The target is a DUF4250 family protein from Paenibacillus.

Target sequence: MYHQLKKLAADERAKVLNTELRKDEFQILEYLADHLQTDESEIREDMAKHGWYYIIELNRFVKVEAEQASL

Starting minibinder sequence: HSEEELRRERVALLGRIFRRALDIARIVLSKVGMATDAAIRRLAISLFQYLRDEILEAVDGDEEVLREFEREIQ

The predicted pose of the binder on its target:
Amino acid sequence: MYHQLKKLAADERAKVLNTELRKDEFQILEYLADHLQTDESEIREDMAKHGWYYIIELNRFVKVEAEQASL
Amino acid sequence: HSEEELRRERVALLGRIFRRALDIARIVLSKVGMATDAAIRRLAISLFQYLRDEILEAVDGDEEVLREFEREIQ
Repeated sequence: MYHQLKKLAADERAKVLNTELRKDEFQILEYLADHLQTDESEIREDMAKHGWYYIIELNRFVKVEAEQASL
Repeated sequence: HSEEELRRERVALLGRIFRRALDIARIVLSKVGMATDAAIRRLAISLFQYLRDEILEAVDGDEEVLREFEREIQ
């Protein structure tokens, strides 16, 4: 099931993941990864390739780009 | 739990979130050879500010503790 999400652009994939992570049954990424029939690490590593990083304290992915630090 | 204990827990949570932001900033900037301490800190603060609504929710809407923490990390 996660491989179906990988067909989406990374930004759309992150939006779907963050929407799901707000649900009571998905209070940690591991539970969502189990639902999507994959490992938590696959989701984190895939999203990190596209500049999206998982923040466990907020249970969400965030986009981070180097140019935010230039000024 | 007292109000003092609740405040300490919220400050600790904010500290963990900011530490995570610093870790992410270091990773991102290292990939492009820009990982100075100053740049890492600037990016972490920018990320913290971008996530402000989520962070405020995580501390149960405690605007006072969040504003004080924001002042401390500047």

All structures and binding outcomes here are computed predictions, and none comes from an assay.

Is predicted binding to the target diminished in the S46→R variant?

Result: No; it is greatly enhanced, and the variant becomes the parent sequence. S46, on the binder's helix 2, only grazes target Q68. Arginine reaches farther, lying against target Q68 and L71 and hydrogen bonding to their backbone, while binder I17 and R20 gain packing on target L58 and E57, respectively. The new contacts need not be the cause, since serine is a poor helix former and replacing it may itself help.

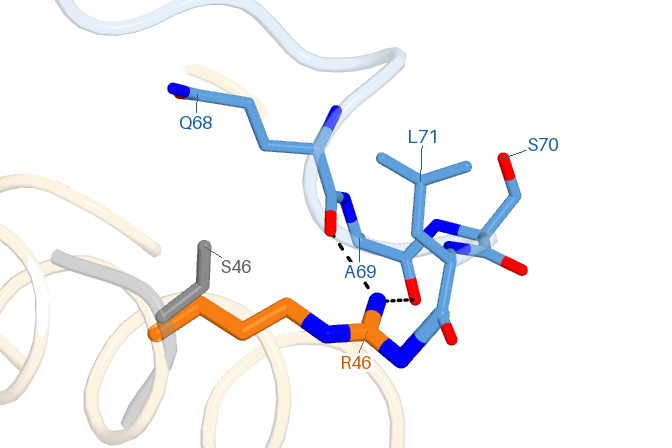
S46→R, with the old side chain in gray, the new one in orange and target Q68, A69, S70 and L71 in blue. Throughout, dashed lines are the polar contacts of just the one model drawn; the text goes by what most predictions agree on, which may be fewer bonds.

Is R20→T likely to make the binder stickier toward the target?

Result: Yes, it is predicted to be stickier, and T20 joins R46 in the parent sequence. R20, on helix 1, rests against target I55 and E57 and forms a salt bridge with the latter. Threonine keeps the I55 contact and hydrogen bonds to E57, suggesting that a short polar side chain serves here with less flexibility to give up. Elsewhere, binder K31 gains a hydrogen bond to the backbone of target A48, and binder I17 leaves target L58.

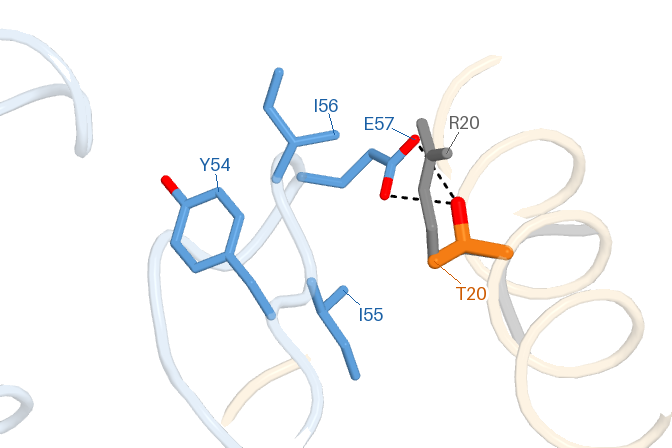
R20→T beside target Y54, I55, I56 and E57.

Is predicted binding to the target preserved in the L22→Q variant?

Result: Yes, essentially preserved, and the parent sequence stays as it is. Neither leucine nor glutamine at this helix 1 position keeps up any contact with the target, which probably explains why a polar replacement is tolerated. The bond from binder K31 to target A48 disappears at no evident cost.

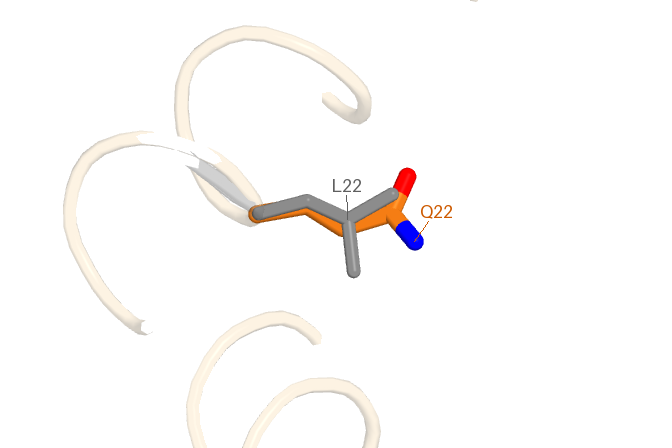
L22→Q, with no target residue near enough to be drawn.

Is modelled binding diminished in the L43→A variant?

Result: No, it is about the same, and the substitution is not carried forward. L43, on helix 2, lies against target V64, Q68 and A69, whereas alanine reaches only A69. Helix 1 loses contacts at V28, L29 and K31, but binder L29 and M34 now meet target S70, and binder V32 meets target A66. These gains may offset the losses.

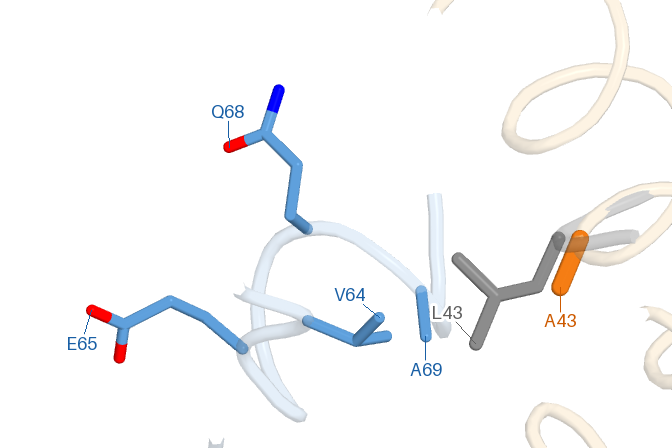
L43→A near target V64, E65, Q68 and A69.

Is I24→F expected to make the binder stickier?

Result: No, it is predicted to be far less sticky, so the parent sequence keeps I24. This helix 1 isoleucine nestles against a hydrophobic patch formed by target Y53, I55 and V64. With phenylalanine, the binder cannot be placed reliably, leaving no new contacts to interpret. One plausible reading is that the rigid ring is too bulky for the space.

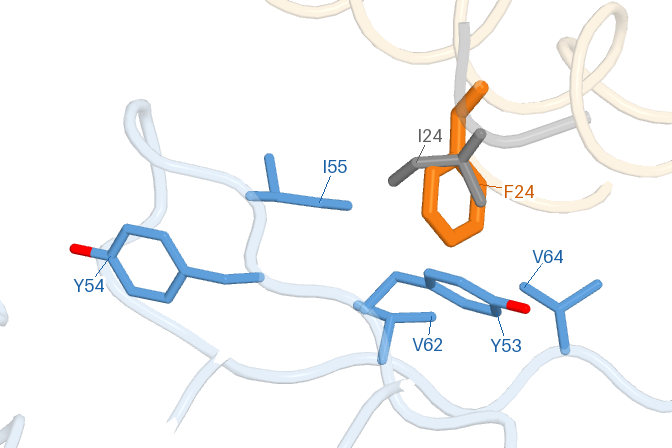
I24→F with target Y53, Y54, I55, V62 and V64.

Is computed binding preserved in the R46→A variant?

Result: Yes, essentially preserved, though R46 stays. In the parent sequence, this helix 2 arginine leans on target L71, while alanine merely brushes target Q68. The contacts therefore do not explain the large gain in the first step. Arginine and alanine both favor helices more than serine does, so helix stability is an inference that fits all three.

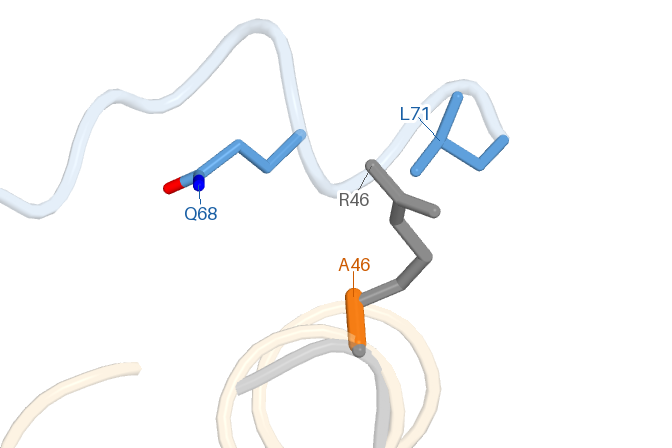
R46→A next to target Q68 and L71.

Is predicted binding diminished in the L29→W variant?

Result: Yes, diminished, and L29 is retained. On helix 1, leucine touches target A66, and tryptophan extends to A69 as well. Binder R46 gains target Q68, but binder V28 loses target E65, binder L43 loses Q68, and binder R42 no longer bonds to the backbone of A69. The large indole may unsettle its neighbors along this stretch of the target.

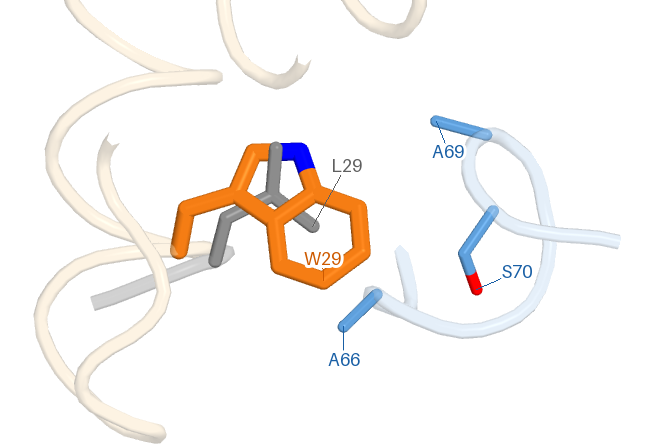
L29→W alongside target A66, A69 and S70.

Is I55→W likely to make the binder stickier toward the target?

Result: No, the prediction is for a much less sticky binder, and the substitution is dropped. Binder I55, on helix 2, sits against target L58, as does the tryptophan. However, packing is lost between binder R16 and target E57, and between binder E54 and target R60. The extra bulk may wedge this end of the interface apart.

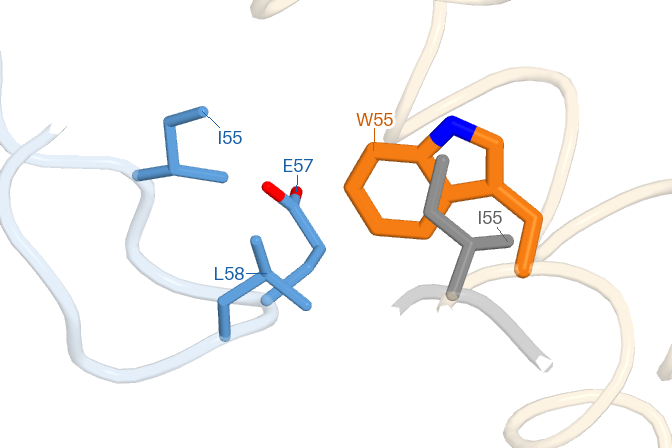
Binder I55→W facing the target's I55, E57 and L58.

Is modelled binding preserved in the A58→V variant?

Result: Yes, essentially preserved, leaving the parent sequence unchanged. Binder A58, on helix 2, hardly reaches target L58, and the larger valine makes full contact with it. That added hydrophobic contact brings no clear benefit, perhaps because it lies at the rim of the interface.

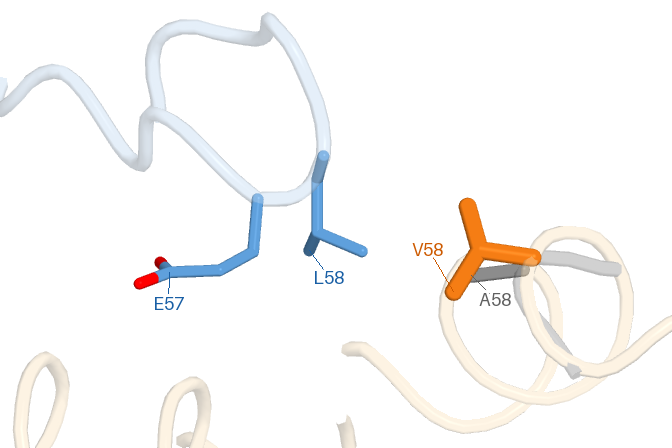
Binder A58→V near target E57 and L58.

Is binding expected to be diminished in the E54→F variant?

Result: No, it is predicted to hold about level, and E54 stays. This helix 2 glutamate lies against target L58 and R60 and forms a salt bridge with R60. Phenylalanine keeps the packing without the charge pair, and the bond from binder K31 to target A48 also lapses. The salt bridge seems dispensable, as solvent-exposed ones often are.

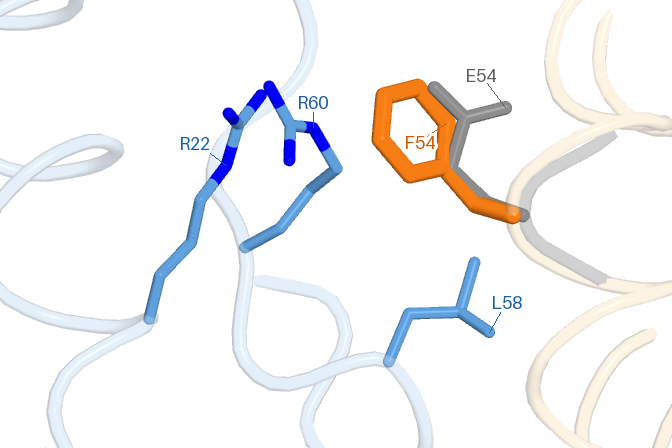
E54→F with target R22, L58 and R60.

Is L47→F likely to make the binder stickier?

Result: No, it is modelled as less sticky, so L47 remains. From helix 2, leucine covers target V62 and V64. Phenylalanine also reaches target I55, but binder I24 loses its own contact with that residue, and binder K31 lets go of target A48. The ring may be competing with I24 for room on the hydrophobic patch.

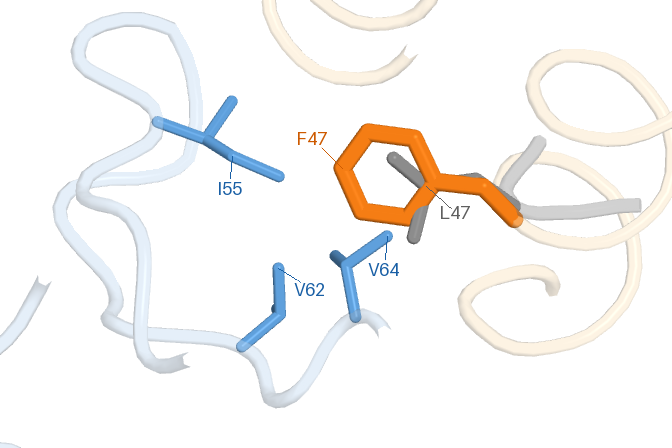
L47→F against target I55, V62 and V64.

Is predicted binding preserved in the E54→D variant?

Result: Yes, essentially preserved, with no change to the parent sequence. The shorter aspartate on helix 2 still touches target L58 and R60 but makes no salt bridge, and binder R46 slips off target L71. As with phenylalanine, the outcome suggests that pairing charges with target R60 adds little.

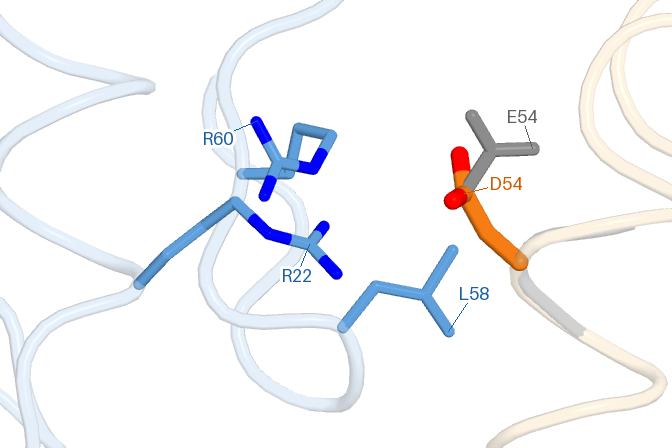
E54→D beside target R22, L58 and R60.

Is computed binding diminished in the R42→Y variant?

Result: No, it is much the same, and R42 is kept. This helix 2 arginine hydrogen bonds to the backbone of target A69, whereas tyrosine rests on target A69 and L71. Binder R46 loses L71, and binder K31 loses target A48. Ring packing may roughly make up for what is given away.

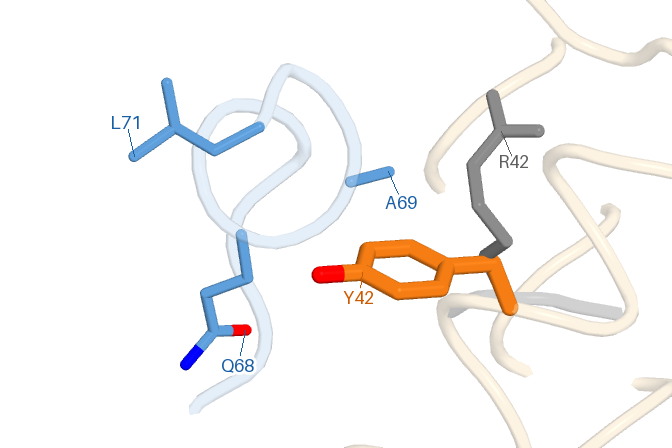
R42→Y near target Q68, A69 and L71.

Is K31→R likely to make the binder stickier toward the target?

Result: No, predicted stickiness is about unchanged, so K31 stays. At this helix 1 position, lysine and arginine both hydrogen bond to target Y53 and to the backbone of target A48. Both are long, positively charged donors, which probably makes them interchangeable here.

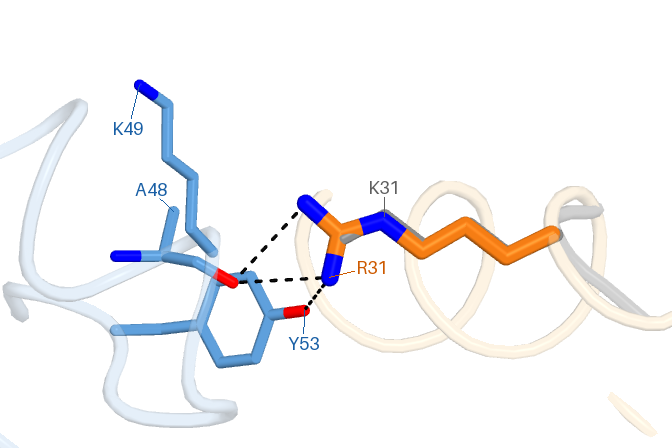
K31→R with target A48, K49 and Y53.

Is modelled binding preserved in the Y50→V variant?

Result: Yes, essentially preserved, but the substitution is not adopted. Y50, on helix 2, lies over target V62, while valine only skims target Q68. Binder I17 picks up target L58, and binder K31 releases target A48. The ring may be expendable because binder L47 and L51 also cover V62.

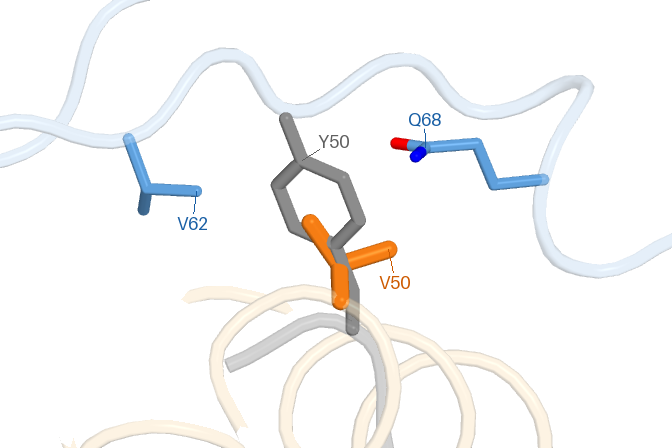
Y50→V next to target V62 and Q68.

Is predicted binding diminished in the L47→A variant?

Result: No, it is essentially undiminished, and the parent sequence stands. Alanine gives up the helix 2 leucine's packing on target V62 and V64, keeping only a faint touch on V64. Binder I17 gains target L58, and binder K31 loses target A48. Set beside the phenylalanine step, this suggests that position 47 tolerates a gap more readily than crowding.

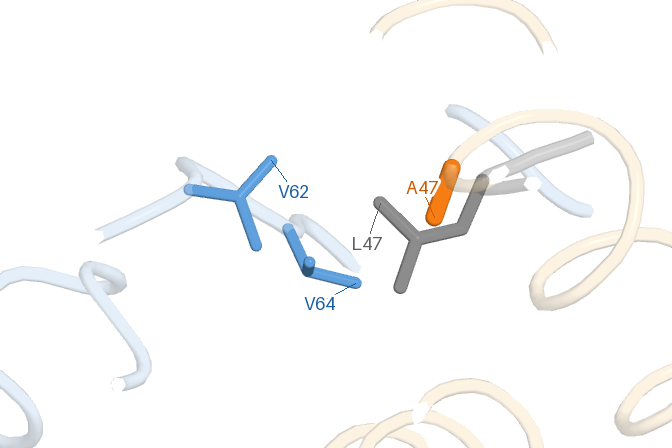
L47→A facing target V62 and V64.

Is I24→V expected to make the binder stickier?

Result: No, it is predicted to be about as sticky as before, and I24 is retained. Valine on helix 1 keeps the isoleucine's contacts with target Y53 and V64 but falls short of target I55. A slightly smaller branched side chain apparently fits where phenylalanine does not.

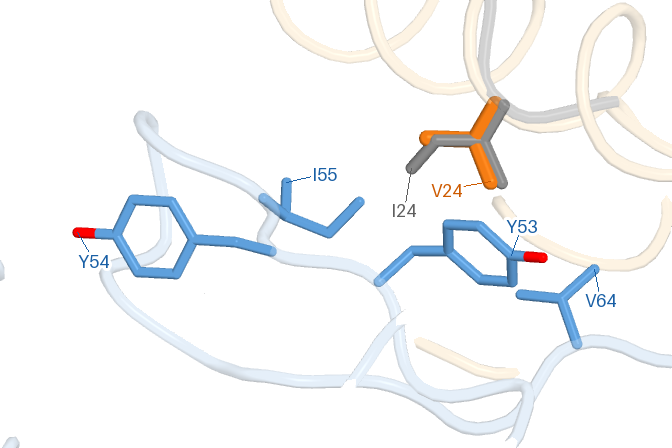
I24→V with target Y53, Y54, I55 and V64.

The best design overall carries S46→R + R20→T. It is predicted to bind far better than the starting design, and its interface is modelled with confidence.

Final sequence: HSEEELRRERVALLGRIFRTALDIARIVLSKVGMATDAAIRRLAIRLFQYLRDEILEAVDGDEEVLREFEREIQ

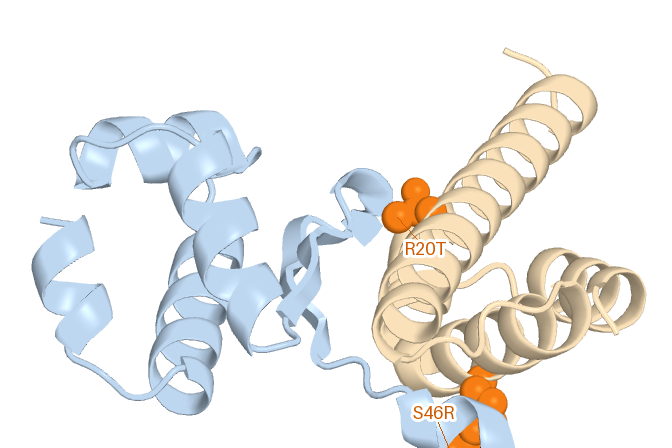
The whole final complex, with the target in pale blue, the binder in pale orange and the side chains from S46→R + R20→T as orange spheres.

The predictions favor a binder that lays moderately sized aliphatic side chains over target Y53, I55, L58, V62 and V64. Binder I24, V28, L47, L51 and I55 supply this surface, although V28 and L51 are untested. Around it, they favor threonine over arginine at binder position 20, facing target I55 and E57, and a good helix former, arginine or alanine, over serine at 46. Either lysine or arginine at 31 can bond to target A48 and Y53.

Binder positions 22, 42, 43, 50, 54 and 58 accept the replacements tried, and the salt bridge to target R60 appears optional. What the predictions disfavor is aromatic bulk in closely packed places: above all phenylalanine at binder position 24 and tryptophan at 55, but also tryptophan at 29 and phenylalanine at 47. Where both directions are tested, at 24 and 47, a smaller side chain leaves predicted binding intact and a larger one weakens it.